Scientist: The target is a BIG2 domain-containing protein from Candidatus Marinimicrobia: MKRLHSYILLCLFSFFAACDDKVEVSSLSRIQLVSAESILRPNQTTFFYARGYDKDGNRLDKIDVEWSSSDPNIADISSSGEVIAMIEGATEISASSNGISASKEIAVSNTRRKILSEMFTSST

The starting design is a 64-residue minibinder: SPIAIMRMVIAYRIIAYLRKNHINDKKLKSELNKEIWNLIYYYDEQGDDDSIKILLRMLVMLTQ

Predicted structure:
Amino acid sequence: MKRLHSYILLCLFSFFAACDDKVEVSSLSRIQLVSAESILRPNQTTFFYARGYDKDGNRLDKIDVEWSSSDPNIADISSSGEVIAMIEGATEISASSNGISASKEIAVSNTRRKILSEMFTSST
Amino acid sequence: SPIAIMRMVIAYRIIAYLRKNHINDKKLKSELNKEIWNLIYYYDEQGDDDSIKILLRMLVMLTQ
Repeated sequence: MKRLHSYILLCLFSFFAACDDKVEVSSLSRIQLVSAESILRPNQTTFFYARGYDKDGNRLDKIDVEWSSSDPNIADISSSGEVIAMIEGATEISASSNGISASKEIAVSNTRRKILSEMFTSST
Repeated sequence: SPIAIMRMVIAYRIIAYLRKNHINDKKLKSELNKEIWNLIYYYDEQGDDDSIKILLRMLVMLTQ
């Protein structure tokens, strides 16, 4: 048991000593957003997933993004990618990392509609 | 992959059971959360967005 604790501490120390985790982000060129729903009712939740690509089109594993909503009063998003819809309207959900961003519009409506819309944006 | 589909179905059935019976087993929910994310990453490698959307809906079911 004491050897296992020492092994865990050594792993954590090595992880902290390598503070250049942003090197992985420098390869990021494009973000694509995937959501379970694009039309929500008030008080409904959904999840967003962000997929990253490098400039050669290769998929990147597990990118870290900053989530935001253009109008959090309509629907807001958590740091885990969970959206909660509040009032009727439309808002843009955005993910960004080191100057790379993508956004996707979602709607909040008291009447659910089967409308498929996909918006992909490139960033600088 | 028939194995990945089976894992999704099993996870879904467990989540549905927990919701129906109002069971709040934090350890089991944590394991289900890990399983769902592992399947999301698997289907992300396959480029299968439809399966990812199903798994994201399962996350909603699990958190409510």

Where do they meet?

Colleague: Binder helices 2 and 3 cover the target's V34, F47 and Y49, with salt bridges to its E37, R51 and R59. All structures and binding effects here are computed, not measured.

Scientist: Does E to L at binder position 31 make it less effective?

Colleague: No, it is predicted to be about equally effective. Neither side chain on helix 2 keeps a target contact, and E31 stays.

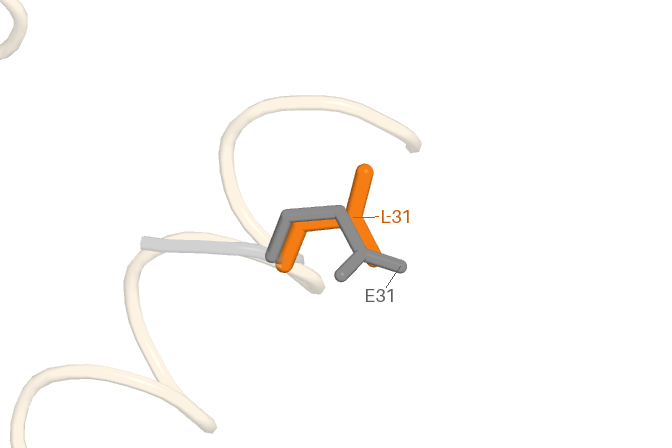
E to L at position 31, with the old side chain gray, the new orange, and no target residue (blue in close-ups) near enough to draw. Here and below, any dashes link polar atoms that lie close in one sampled model; some don't hold up in repeat predictions, and the text doesn't count them.

Scientist: Would E to Q at position 45 make the binder better?

Colleague: Probably, yes, and this becomes the working design. E45 on helix 2 grazes target R59; Q45 also brushes L60 and D61. The pose shifts, and binder L56 gains target A36. Removing a negative charge near D61 may help.

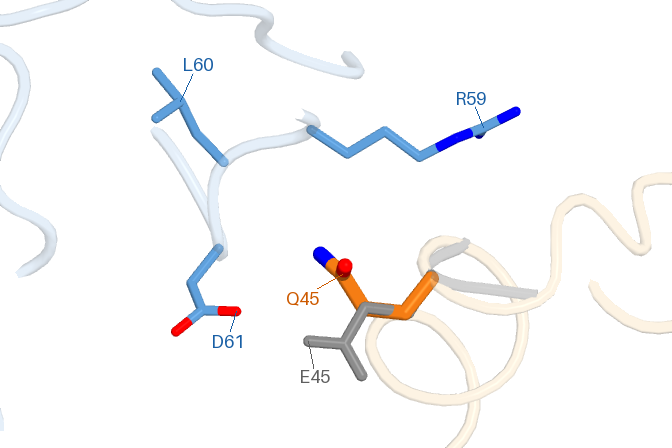
E to Q at position 45 near target R59, L60 and D61, with the old binder overlaid on the new pose.

Scientist: Is binding better after Q to V at 45 and V to I at 60?

Colleague: No, it is predicted to be far worse. V60 on helix 3 rests against target T46 and F47, where isoleucine may be too bulky. But the variant has no reliable pose, and either mutation could be responsible.

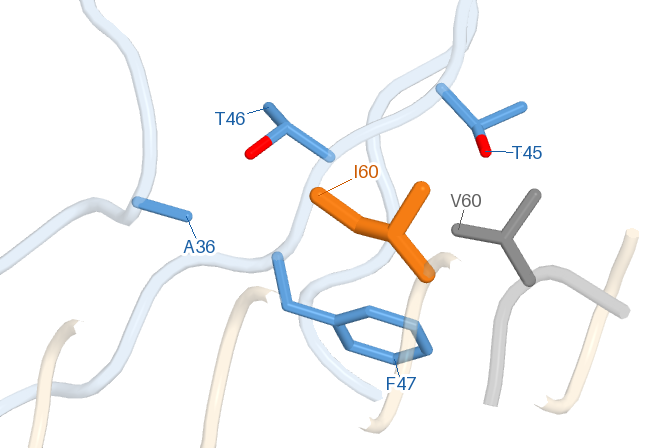
V to I at position 60 near target A36, T45, T46 and F47.

Scientist: Is binding gained or reduced with K to L at 53?

Colleague: Greatly reduced, in the prediction. K53 on helix 3 lies against target V34 and A36. Leucine might seem suited to these nonpolar neighbours, but without a dependable pose the loss is unexplained.

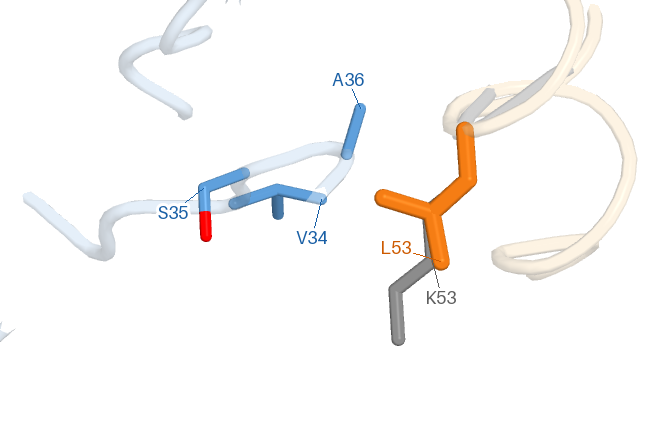
K to L at position 53, overlaid on the earlier pose near target V34, S35 and A36.

Scientist: What consequence does Y to K at 41 have?

Colleague: Predicted binding becomes weaker, and the placement uncertain. Y41 on helix 2 leans on target Y49 and K62. Lysine removes the ring and may put like charges together.

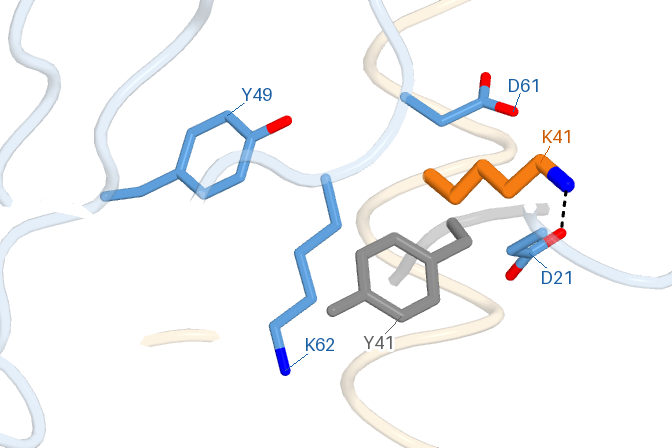
Y to K at position 41 near target Y49, D61 and K62.

Scientist: Do E to S at 35, G to I at 47 and L to F at 59 make the binder less effective?

Colleague: Yes, far less, by prediction. Beforehand, binder E35 skims target C11, the loop's G47 skims target R59, and binder L59 meets target F47. No credible pose remains to separate the effects.

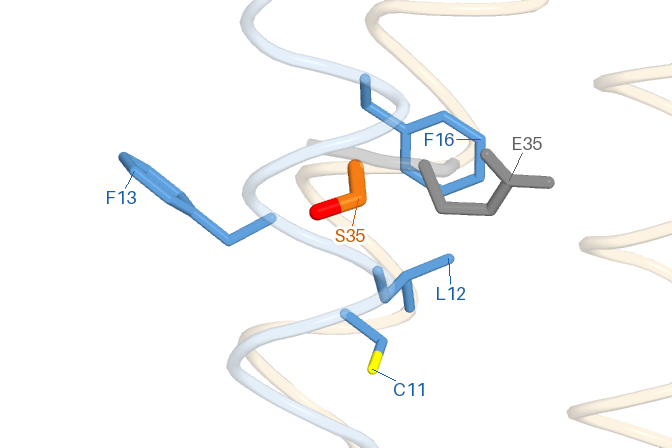
E to S at position 35 near target C11, L12, F13 and F16.

Scientist: Would E to L at 31, Q to K at 45 and T to K at 63 make it better?

Colleague: Probably, yes; all three enter the working design. In a shifted pose, previously unengaged position 31 meets target L9, a hydrophobic match. K45 brushes only target D61. Position 63 on helix 3 keeps target F47 and trades a hydrogen bond with target E82 for packing against it. Lysines plausibly suit those acidic neighbours, but this trial isolates no mutation.

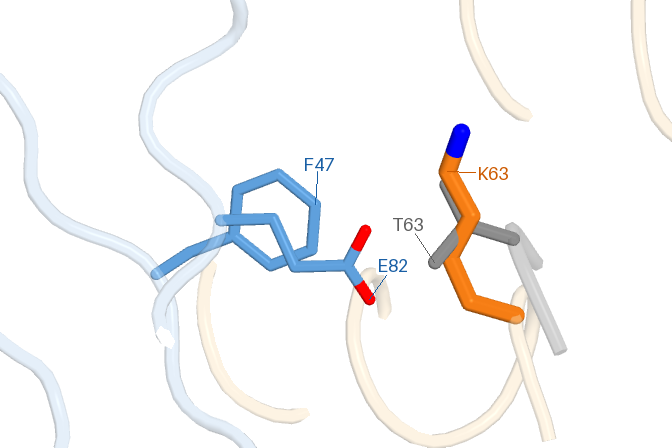
T to K at position 63 near target F47 and E82.

Scientist: Is binding better after I to Y at 5 and W to Y at 37, or not?

Colleague: Much better, the prediction says, and both are kept. Position 5 on helix 1 has no lasting target contact either way. W37 on helix 2 presses against target Y49, whereas Y37 just grazes target F47 and S80. These contacts don't explain the gain.

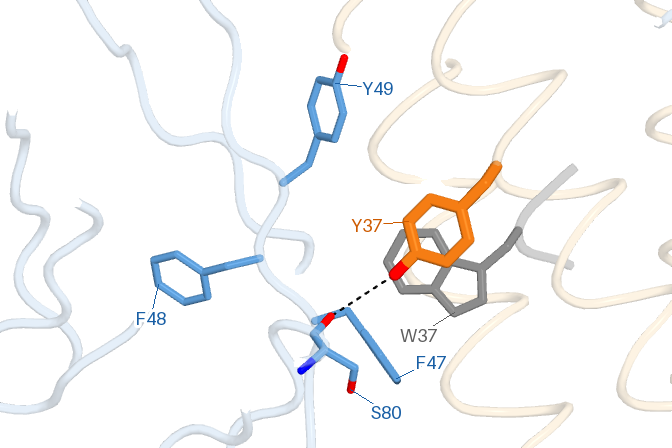
W to Y at position 37 near target F47, Y49 and S80.

Scientist: Is binding gained or reduced with K to Q at 45?

Colleague: Neither; predicted binding is about unchanged, so K45 stays. In the working design it now forms a salt bridge with target D61. Glutamine hydrogen-bonds there instead, suggesting the positive charge is dispensable.

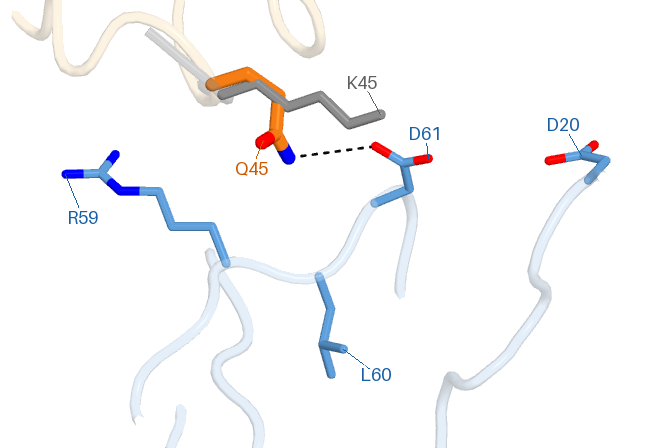
K to Q at position 45 near target R59, L60 and D61.

Scientist: What follows from L to M at 31 with Y to L at 37?

Colleague: Modelled binding becomes much weaker. The pose moves: L31 sits against target F13 in the working design, whereas M31 meets F16, and L37 loses the tyrosine's light contacts. Either change could matter.

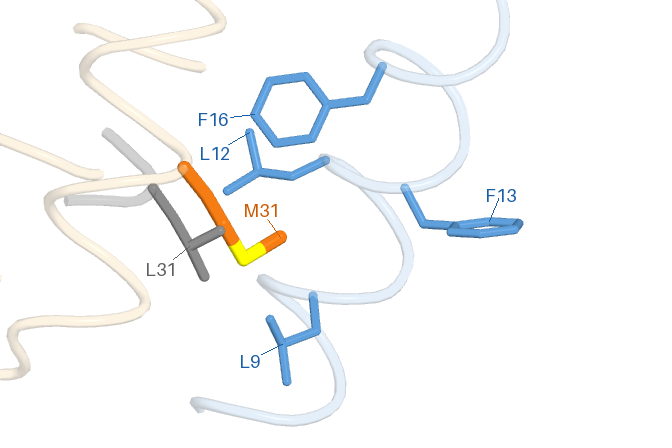
L to M at position 31 near target L9, L12, F13 and F16.

Scientist: Do D to S at 25, L to F at 31 and L to A at 56 render the binder less effective?

Colleague: Yes, it is predicted to be far less effective, with no trustworthy pose. Loop residue D25 has no regular partner, and L31 touches target F13. L56 on helix 3 nestles among target V34, S35, A36, F47 and Y49, so alanine may leave a cavity, though its share is unknown.

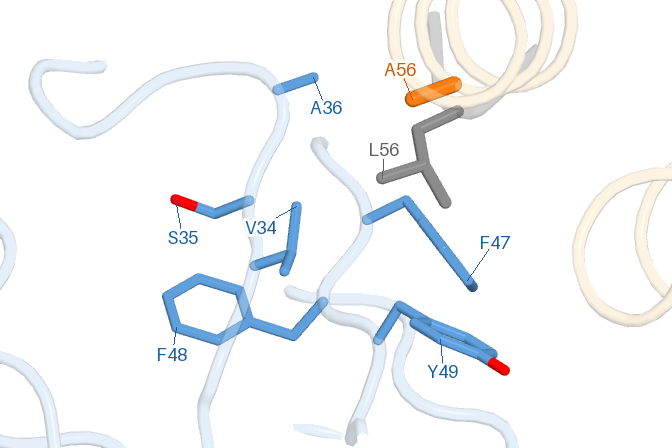
L to A at position 56 near target V34, S35, A36, F47 and Y49.

Scientist: Would R to W at 7 and R to Y at 57 make it better?

Colleague: Probably not; it looks far worse. As the pose shifts, position 7 on helix 1 extends its contact from target F16 to L9, L12 and F13 too. But R57's salt bridge to target E37 and hydrogen bond to the A36 backbone give way to a faint touch on A36. That loss may outweigh the added packing.

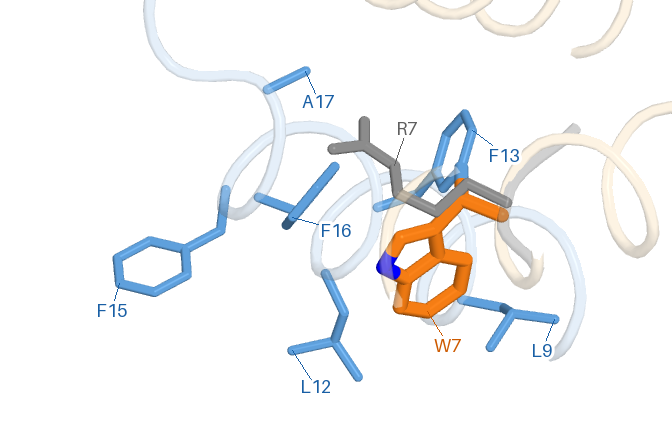
R to W at position 7 near target L9, L12, F13 and F16.

Scientist: Is binding better after D to N at 49?

Colleague: No, it is computed to be far worse. This helix 3 residue's salt bridge to target R51 becomes a hydrogen bond. The binder moves, gaining contacts with target L4, I8 and L12, but its D44 loses a backbone hydrogen bond with target R59, and its K63 loses a salt bridge it had formed with target E82. Since asparagine is similar in size, the charge probably matters.

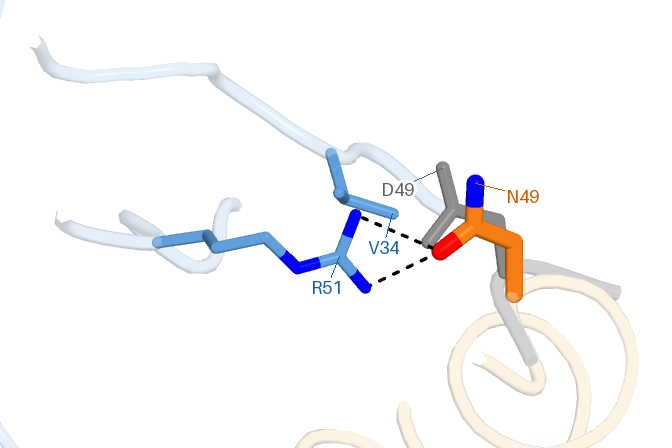
D to N at position 49 near target V34 and R51.

Scientist: Is binding gained or reduced with A to I at 4 and L to N at 56?

Colleague: Sharply reduced, in the model, with no settled pose. A4 on helix 1 holds no target contact, so I suspect polar asparagine in L56's largely hydrophobic niche, though the trial doesn't isolate it.

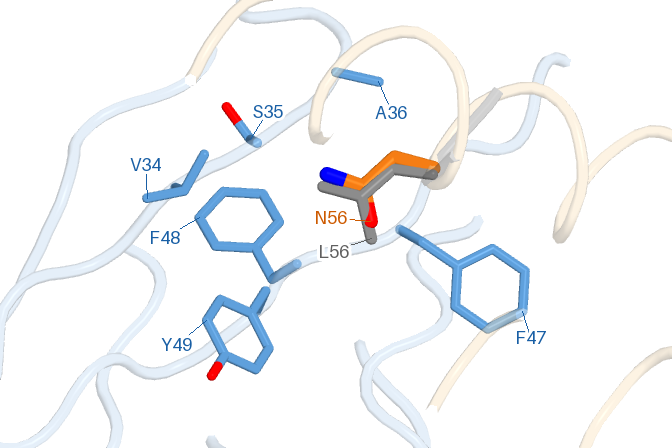
L to N at position 56, overlaid on the earlier pose near target V34, F47 and Y49.

Scientist: What consequence do L to S at 39, Y to E at 41 and L to V at 59 have?

Colleague: Expected binding becomes much weaker, and the pose unreliable. Y41's contacts with target Y49 and K62, and L59's with target F47, may suffer. L39 on helix 2 lacks a steady target partner but might support the fold.

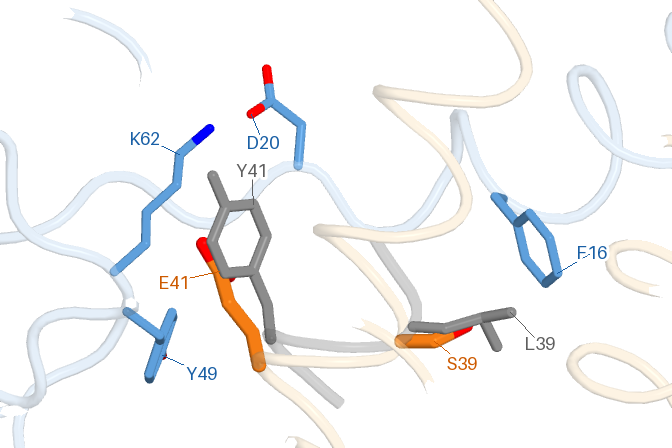
Y to E at position 41 and L to S at position 39, with target F16, D20, Y49 and K62.

Scientist: Do K to R at 45, I to Y at 52 and V to Y at 60 make it less effective?

Colleague: Yes, far less, according to the prediction. Beforehand, K45 pairs with target D61, I52 on helix 3 skims target V34, Y49 and R51, and V60 meets target T46 and F47. The tyrosines may crowd this face, but no convincing pose confirms that.

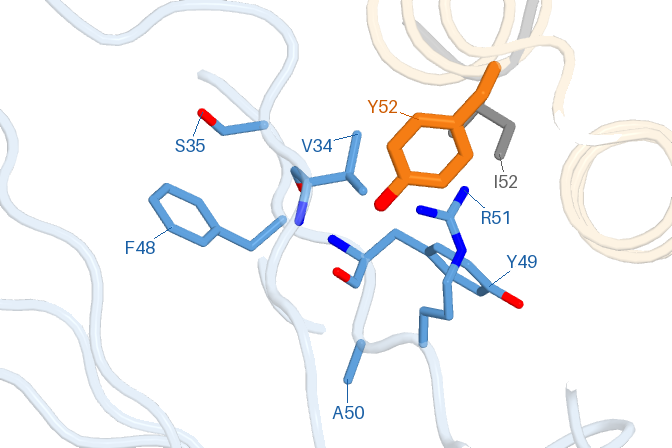
I to Y at position 52, overlaid on the earlier pose near target V34, Y49 and R51.

Scientist: Which design is best overall?

Colleague: The one carrying I to Y at 5, E to L at 31, W to Y at 37, E to K at 45 and T to K at 63. It is predicted to bind far better than the start, with a confidently modelled interface: SPIAYMRMVIAYRIIAYLRKNHINDKKLKSLLNKEIYNLIYYYDKQGDDDSIKILLRMLVMLKQ

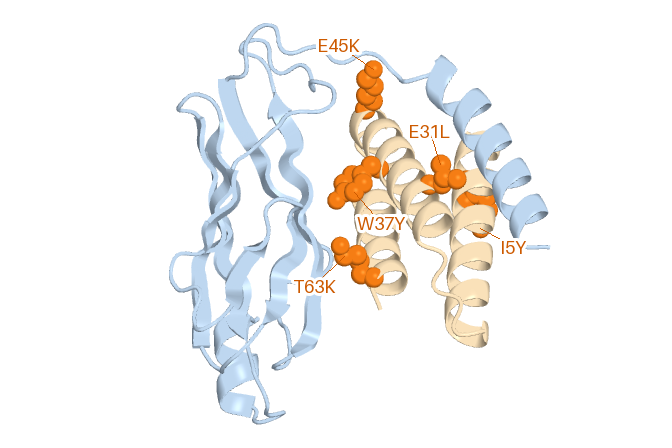
The final complex, with the target pale blue, the binder pale orange and side chains changed from the start as orange spheres.

Scientist: What does this target want from a binder?

Colleague: The predictions favor a hydrophobic centre, with binder I40, Y41, L56, L59 and V60 covering the patch around target F47 and Y49, and binder L31 against target F13. Around it they favor complementary charges: binder D44 and D49 at target R51, D44 also at target R59, and binder R57 and K63 at target E37 and E82, respectively. Binder position 45 accepts lysine or glutamine beside target D61. Binder Y5 and Y37 are favored together, for unclear reasons.

Single mutations argue against neutralizing the binder's D49 or putting leucine at 53 or lysine at 41. Combined mutations suggest, less certainly, avoiding small or polar residues at 56, extra bulk at 60 and the loss of R57.